A phenylalanine on one of the target's helices marks this site, with further helices and some strands making up the rest. The target is a histidine kinase from Methylobacteriaceae, possibly just one domain, and the binder is a 92-residue minibinder. Structures, and whether a mutation strengthens, weakens or preserves binding, are computed rather than measured.

Target: MEGGLRRFTEDVLRREDAERRRIARELHDTTGQNLIAAGFELGAVERGLIDPSPQVSTALSHARSLVDASVSELRTLAYVLHPALLDEAGLGVALPTLAEGFEKRTGVRVAITVAEELAARRWLPEIEIALYRVAQEALTNVQRHSATKAARVALQPCAPGHMELVVEDGADGRPGDTLAPPVVEGAGIRGMRDRIDALGGSLVVTPRDGGFRITATVPTGAGPP

Starting binder: MSRLDILAEQLLRVFGRRFGLEDFYDAAMSNPEYREEALELAREILSKSKAGKYLQPNDDIEKALSAFIFLATSPEDLQRMYDIFAEAKAKQ

Backbone model:
């Protein structure tokens, strides 16, 4: 009975990820492309006009601003739903892009390191999306809880046949036994653990002085059948 | 050619194809001044991106560059690249 409920829960999460991926791809491949191209066409109209009235110039400028704002909103949605870069270039490119987008949106500085031997490699889709979502949620936790507004993200090998994603805030790593407040496991941490557990991995949350470190470890050659 | 130089050339080609600007791309690449300006901009875009140093030039990179253009290239840089292409086309 316990195993049946766990499998049902894992199936629901997988279907939600697939739907997010489908929606993000449709936005990226159609709406986003069309809006960017519309911006180019508005520029061409501006360049082709001869002595336009102030009203026409203002309307064109306003239309350009609305198109640019709409593209920015679609990029934010793609960041939240599922980035096409994960599908097309893998985790080694998607994580730096996630870090860059998060930094621009939130002001949290993010240092990103992808180990050279992992950077061009591709993993099972469920491994890639699980680690991507852990990074995404962990960075959100840094924004909410970190005093320094800085983070580090690393993707690196660990034990043979395993790799790990590490996300930590950039708070001073002061030595000593200063107790940090307990990390309360909320829906975000449970969701991260659920995703990693489904892969046969482990997620460790380590308290730090005023912050946290999350380490998600997964086997590299296997996902659940 | 360096990794960055190869990626810059591929980025320009993918940009032209993604937005239906192949004739504009051809015009820019046929004129040495516009070609160099476009390549310099493409190198700048790749160099300032956190993702740029992890991109590897290979046979499958064009889909990754297409996604990179949408997700990681600022609206201002996209417009700058379009403007170079459009100016080159106008002078052809």
């Amino acid at each position: 009975m316990e195993g049946g409920l766990r499998r049902f829960t894992e199936d629901v999460l997988r279907r939600e990820d697939a739907e997010r991926r489908r929606i993000a791809r449709e936005l990226h491949d159609t709406t986003g492309q069309n809006l960017i191209a519309a911006g180019f066409e508005l520029g061409a109209v501006e360049r082709g006009l001869i002595d336009p009235s102030p009203q026409v110039s203002t309307a064109l400028s306003h239309a350009r601003s609305l198109v640019d704002a709409s593209v920015s909103e679609l990029r934010t949605l793609a960041y939240v739903l599922h980035p096409a870069l994960l599908d097309e270039a893998g985790l080694g490119v998607a994580l730096p892009t996630l870090a860059e987008g998060f930094e621009k949106r939130t002001g949290v500085r993010v240092a990103i390191t992808v180990a050279e031997e992992l950077a061009a490699r591709r993993w099972l889709p469920e491994i890639e999306i699980a680690l991507y979502r852990v990074a995404q949620e962990a960075l959100t936790n840094v924004q909410r809880h970190s005093a320094t507004k800085a983070a580090r993200v690393a993707l690196q090998p660990c034990a043979p046949g395993h790799m790990e994603l590490v996300v930590e805030d950039g708070a001073d790593g002061r030595p000593g036994d200063t107790l940090a407040p307990p990390v309360v496991e909320g829906a975000g941490i449970r969701g991260m653990r659920d995703r990693i557990d489904a892969l046969g991995g482990s997620l460790v949350v380590t308290p730090r002085d005023g912050g946290f470190r999350i380490t998600a470890t997964v086997p590299t050659g296997a996902g659940p059948p | 050619m360096s990794r960055l130089d190869i990626l810059a050339e591929q980025l320009l080609r993918v940009f032209g194809r993604r937005f239906g600007l192949e004739d504009f791309y051809d015009a820019a690449m046929s004129n040495p001044e516009y070609r160099e300006e476009a390549l310099e901009l493409a190198r700048e875009i790749l160099s300032k991106s956190k993702a740029g140093k992890y991109l590897q030039p290979n046979d499958d990179i064009e889909k990754a560059l297409s996604a990179f253009i949408f997700l990681a290239t600022s609206p201002e840089d996209l417009q700058r690249m379009y403007d170079i292409f459009a100016e080159a086309k106008a002078k052809q």

Each variant is compared with the parent sequence, the best design up to that point. Mutations always refer to the binder.

## Variant 1: S49A

Binder S49, in a loop, hydrogen-bonds to target E100. Following S49A, the target is predicted to be bound far more weakly than by the parent sequence. Alanine only grazes E100. The missing hydroxyl may matter, though one contact is a thin explanation for so large a drop. Serine stays.

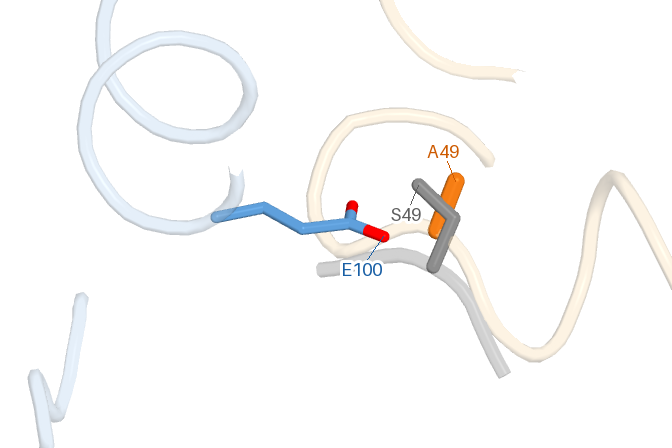
S49A beside target E100, with the old side chain gray, the new one orange and target residues blue, as in every close-up. Each close-up shows one of several predicted models, with close polar atoms joined by dashes; the text counts only contacts that most of the models share.

## Variant 2: L78M+Y82W

In binder helix 5, L78 rests against target I36 and F40, and Y82 against F40. Scoring L78M+Y82W suggests poorer binding. Methionine keeps both partners and tryptophan adds target A44, but binder R18 loses its hydrogen bonds to target H28 and Q33. The new side chains may shift the binder. Neither is kept.

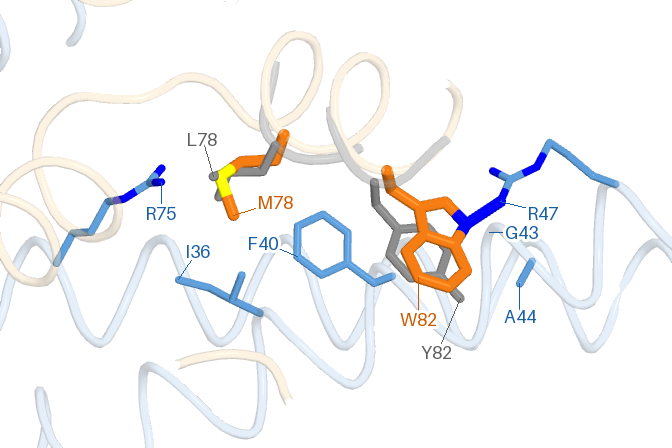
L78M+Y82W among target I36, F40, A44 and R47.

## Variant 3: K50D+Y54I

Binder loop residue K50 touches target P96, A99, E100 and I112, salt-bridges to E103 and hydrogen-bonds to the V110 backbone. Y54 meets target G92, P96 and V114, bonding to the V114 backbone. The predicted call on K50D+Y54I: worse.

D50 loses the salt bridge and the V110 bond, and brings negative charge near E100. I54 touches target G92, V93 and A119 but has no hydroxyl to offer V114. Either change could be responsible, and both are dropped.

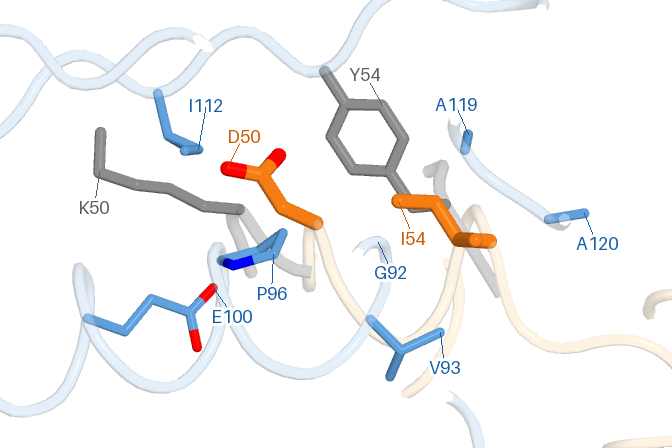
K50D+Y54I near target G92, V93, P96 and E100.

## Variant 4: L71E

L71, in binder helix 4, lies against target P83, A84 and L85. Following L71E, the target is expected to be bound better than by the parent sequence. Glutamate keeps those neighbors and hydrogen-bonds to the backbone of A84 and L85, while its own backbone bonds to target Y79.

A84 and L85 begin a helix, where backbone NH groups lack their usual partners. The carboxylate probably caps them, which leucine cannot do. L71E enters the parent sequence.

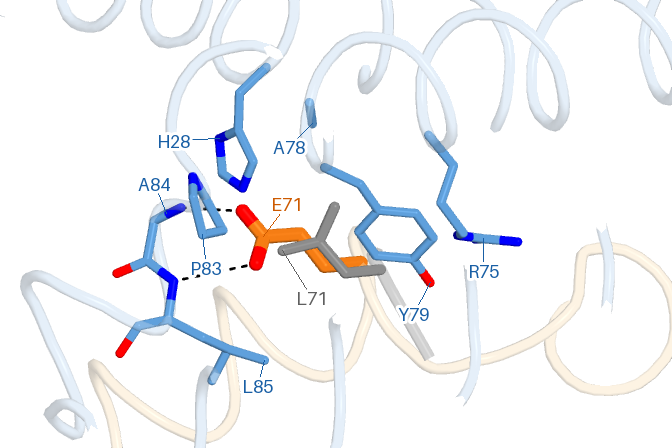
L71E with target Y79, P83, A84 and L85.

## Variant 5: F68I

F68, in binder helix 4, only brushes target L85. Scoring F68I suggests weaker binding. Isoleucine sits more firmly against L85, while binder A51 loses touch with target T97. The contacts do not clearly explain the decline, and F68 stays.

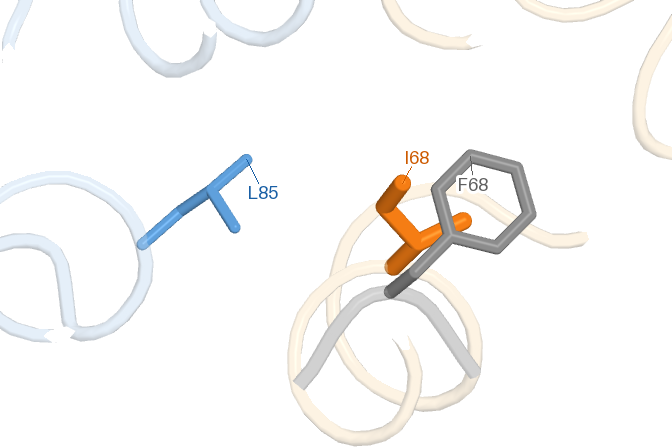
F68I next to target L85.

## Variant 6: R18E+E71R

R18, in binder helix 1, makes a backbone hydrogen bond to target Q33, and E71 bonds to the backbone of target A84 and L85. The computed call on R18E+E71R: far worse. The binder cannot be placed reliably, so there are no new contacts to read. Arginine is ill suited to capping backbone NH groups, but the two charge reversals cannot be separated. Both are discarded.

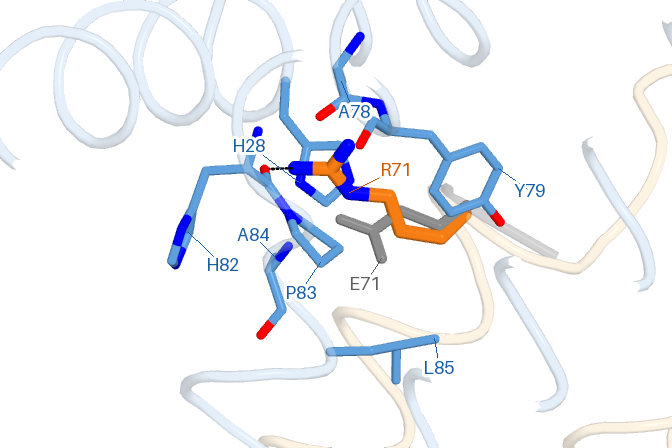
E71R with target H28, Y79, A84 and L85.

## Variant 7: S49Y+E71F

Binder S49 hydrogen-bonds to target E100, and E71 to the start of the target helix at A84. Following S49Y+E71F, predicted binding falls far below that of the parent sequence. Y49 still bonds to E100, but binder K50 loses its salt bridge to target E103. F71 touches target H28, A78, Y79 and A84 without the capping bonds. Either site could contribute, and the parent sequence stands.

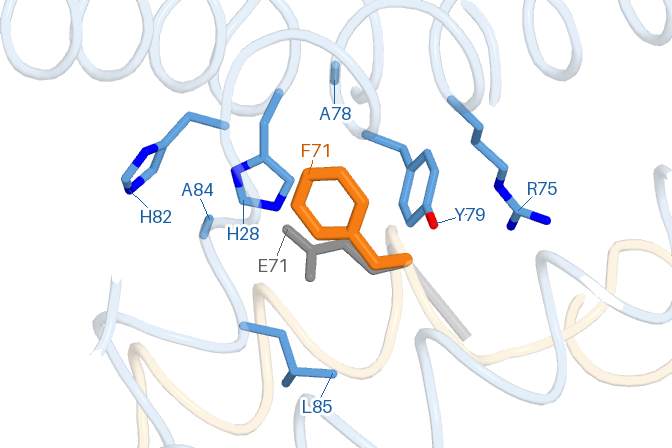
E71F near target H28, A78, Y79 and A84.

## Variant 8: E71F

Here binder E71, which bonds to target Y79, A84 and L85, changes alone. Scoring E71F suggests much poorer binding. The ring meets target H28, A78, Y79, P83 and A84, yet makes no hydrogen bonds. This mutation suffices for a large predicted loss, probably because nonpolar contact cannot satisfy the exposed backbone. Glutamate stays.

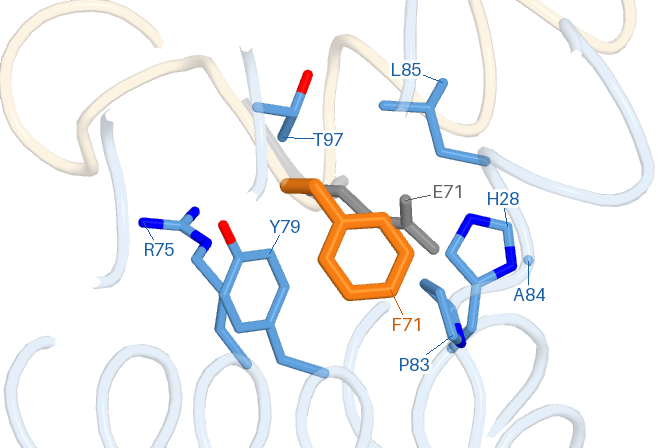
E71F beside target H28, P83, A84 and L85.

## Variant 9: S49K+E71F

Binder S49 again starts with its bond to target E100, and E71 with its helix cap. The predicted call on S49K+E71F: far worse. K49 forms a salt bridge with E100, binder K50 loses its bond to target V110, and F71 leaves the cap unmade. Since E71F alone is so costly, this says little about lysine at 49. Neither is retained.

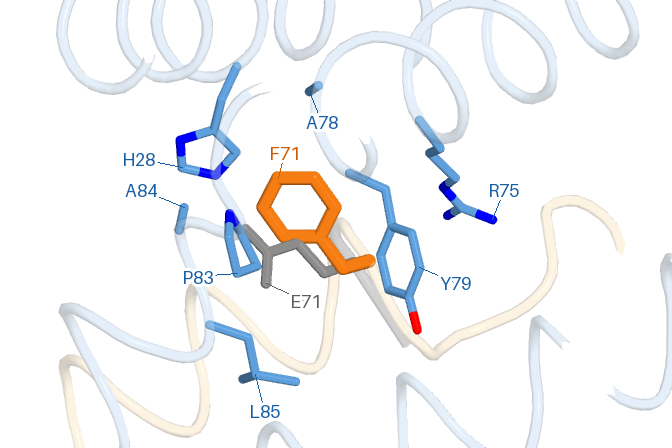
E71F among target H28, R75, A78 and A84.

## Variant 10: E71R+A72V

Binder E71 caps the target helix, while its helix 4 neighbor A72 has no lasting target contact. Following E71R+A72V, the target is predicted to be bound less well. V72 reaches target T97. R71 lies against target Y79, gives up the backbone bonds and approaches the like charge of target R105. Lost capping and repulsion are plausible causes, though valine's share is unknown. Both are dropped.

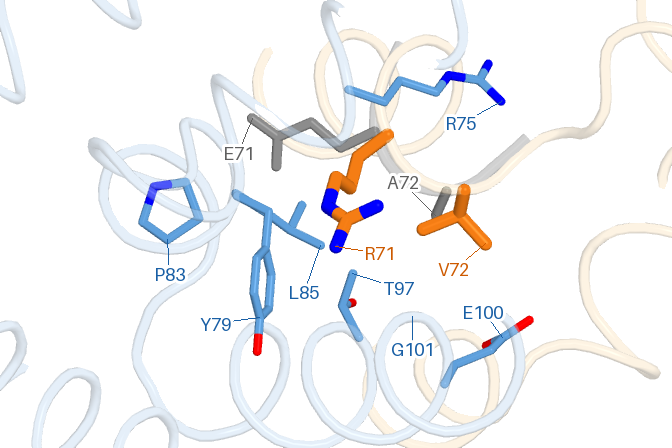
E71R+A72V near target Y79, P83, L85 and T97.

## Variant 11: P75T+Q79Y

In binder helix 5, P75 skims target R64, D68, V71 and R75, while Q79 touches target F40 and hydrogen-bonds to R64. Scoring P75T+Q79Y suggests better binding.

Both new residues hydrogen-bond to target D68. T75 also meets target V71, the tyrosine spreads over G39, F40 and R64, and binder L21 now reaches F40. Hydroxyls paired with an aspartate, beside added nonpolar packing, likely explain the gain, though neither mutation can be credited alone. Both join L71E in the parent sequence.

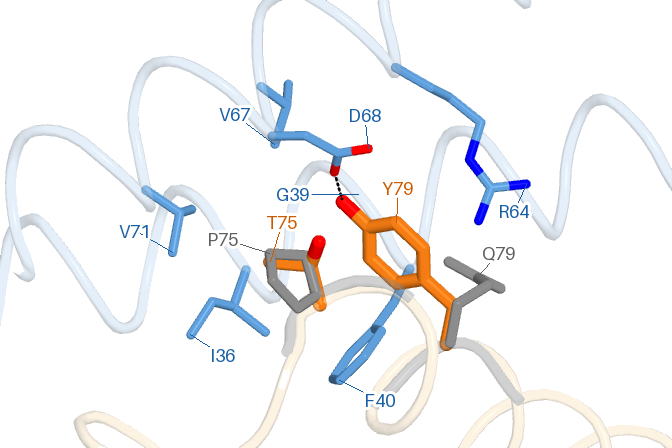
P75T+Q79Y with target F40, R64, D68 and V71.

## Variant 12: E71D

In the updated parent sequence, binder E71 touches target H28 and P83 and bonds to the backbone of A84 and L85. The computed call on E71D: about the same. The shorter aspartate loses H28 and P83 but keeps both hydrogen bonds, consistent with capping mattering more than reach. E71 remains.

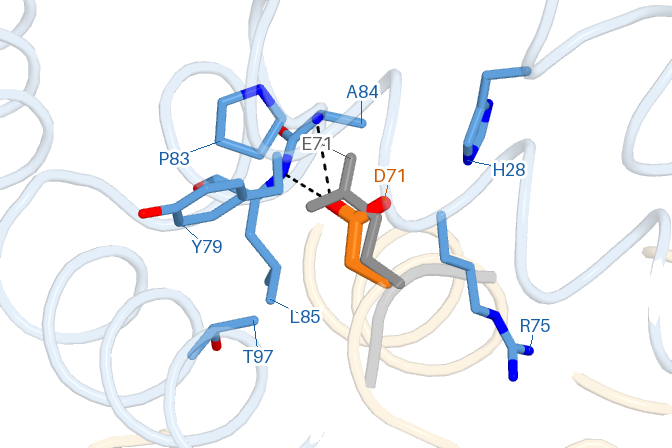
E71D beside target P83, A84 and L85.

## Variant 13: E71Q

Binder E71 presents a charged carboxylate to the backbone of target A84 and L85. Following E71Q, the target is expected to be bound about as well as by the parent sequence. Glutamine keeps the A84 bond, loses the L85 bond and adds a backbone bond to target Y79. A neutral acceptor apparently serves too. The parent sequence is unchanged.

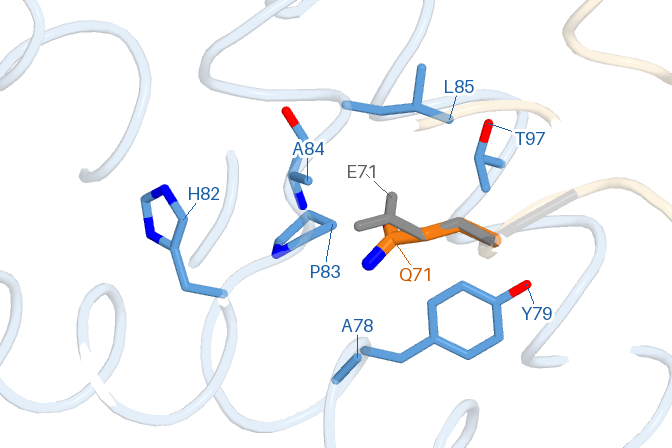
E71Q with target Y79, P83, A84 and L85.

## Variant 14: F19H+A67R

F19, in binder helix 1, covers target Q33, I36 and F40, and A67, in helix 4, sits against target A84 and L85. Scoring F19H+A67R suggests poorer binding. H19 retains only F40. R67 gains a salt bridge to target D29 and contact with E88, but comes close to positively charged R25. Reduced packing or repulsion may outweigh the new bridge. Neither is adopted.

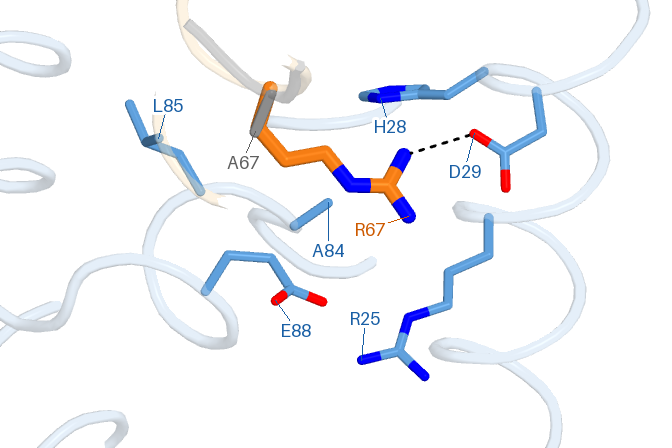
A67R among target R25, D29, A84 and E88.

## Variant 15: S74F+E87Y

Binder loop residue S74 makes glancing contact with target R75, as does helix 5 residue E87 with target R47. The predicted call on S74F+E87Y: no real difference. F74 lies against target K104 and Y87 against R47, while binder T75 trades contact with target V71 for a bond to R75. Rings against these flexible side chains seem to add little overall, and neither is kept.

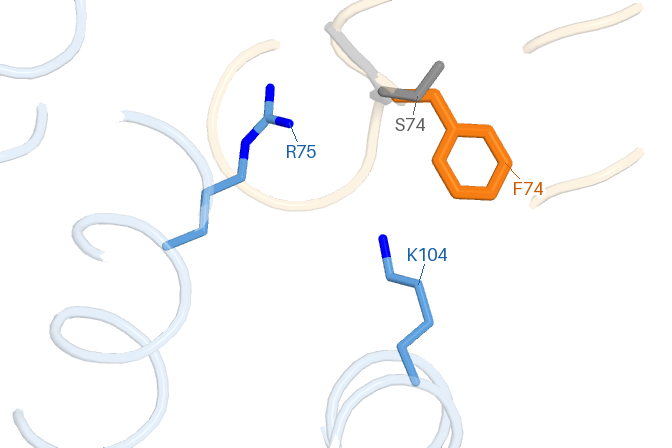
S74F near target R75 and K104.

## Variant 16: K63N

K63, in binder helix 4, touches target E88 without a salt bridge. Following K63N, predicted binding roughly matches that of the parent sequence. Asparagine keeps the contact, so positive charge seems unnecessary here. K63 remains.

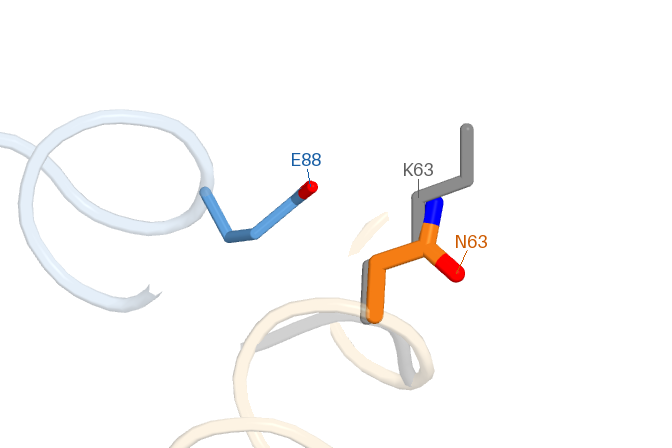
K63N beside target E88.

## Variant 17: F70S

F70, in binder helix 4, contacts target H28, G32, I36 and R75, with a backbone hydrogen bond to R75. Scoring F70S suggests essentially unchanged binding. Serine keeps the backbone bond and adds a hydrogen bond to H28, and binder I69 gains a backbone bond to R75. These may offset the lost ring. The mutation is not carried forward.

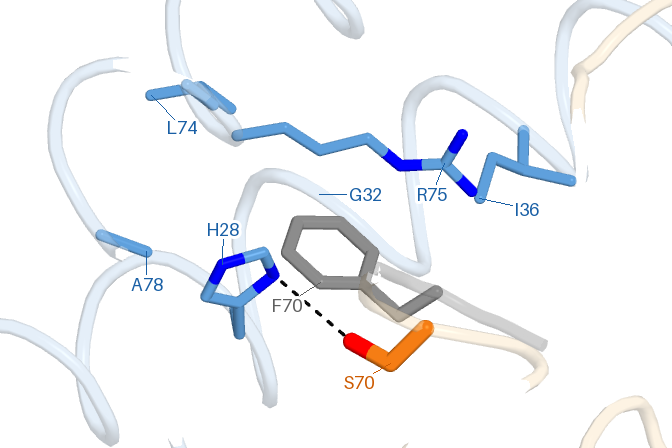
F70S among target H28, G32, I36 and R75.

## Variant 18: K50M+F68H

Binder K50 touches target P96 and I112, bonds to E100 and V110, and salt-bridges to E103. F68 grazes target L85. The computed call on K50M+F68H: about the same.

M50 keeps P96 and the backbone bond to E100 but loses I112, V110 and E103, and H68 stays marginal. The lysine's charge appears dispensable in this pairing. Binder S49 also loses its bond to E100, so that bond alone is unlikely to explain S49A. Neither mutation is kept.

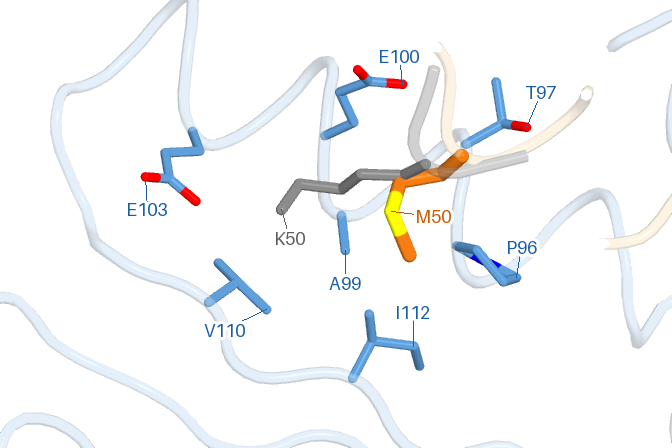
K50M near target P96, E100, E103 and V110.

## The resulting design

The best design is variant 11, carrying L71E+P75T+Q79Y. It is predicted to bind far better than the start, with a confidently modelled interface.

Final binder: MSRLDILAEQLLRVFGRRFGLEDFYDAAMSNPEYREEALELAREILSKSKAGKYLQPNDDIEKALSAFIFEATSTEDLYRMYDIFAEAKAKQ

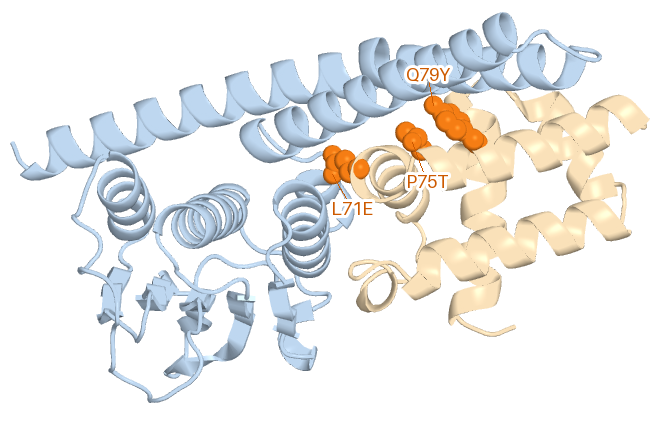
The whole final complex, with the target pale blue, the binder pale orange and side chains that differ from the start as orange spheres.

## What this target wants

The predictions favor a hydrogen-bond acceptor at binder position 71, facing the backbone of target A84 and L85. Glutamate, aspartate and glutamine serve about equally, whereas phenylalanine and every arginine-containing variant there fare worse. They also favor threonine at 75 together with tyrosine at 79, both bonding to target D68.

Around target F40, the modelled interface rests on binder F15, F19, L21, L78, Y79 and Y82. These are best left aromatic or aliphatic as they are: paired changes involving H19, or M78 and W82, lower predicted binding. Across target P96 and E100, the predictions favor keeping binder S49, K50 and Y54, although methionine at 50 is tolerated alongside H68. Binder positions 63, 70, 74 and 87 accept the replacements tried.

The predictions argue against alanine at 49, isoleucine at 68 and, less certainly, placing like charges near target E100, R25 or R105. Extra contact alone brings no dependable gain, least of all when it displaces the bonds to the target's exposed backbone.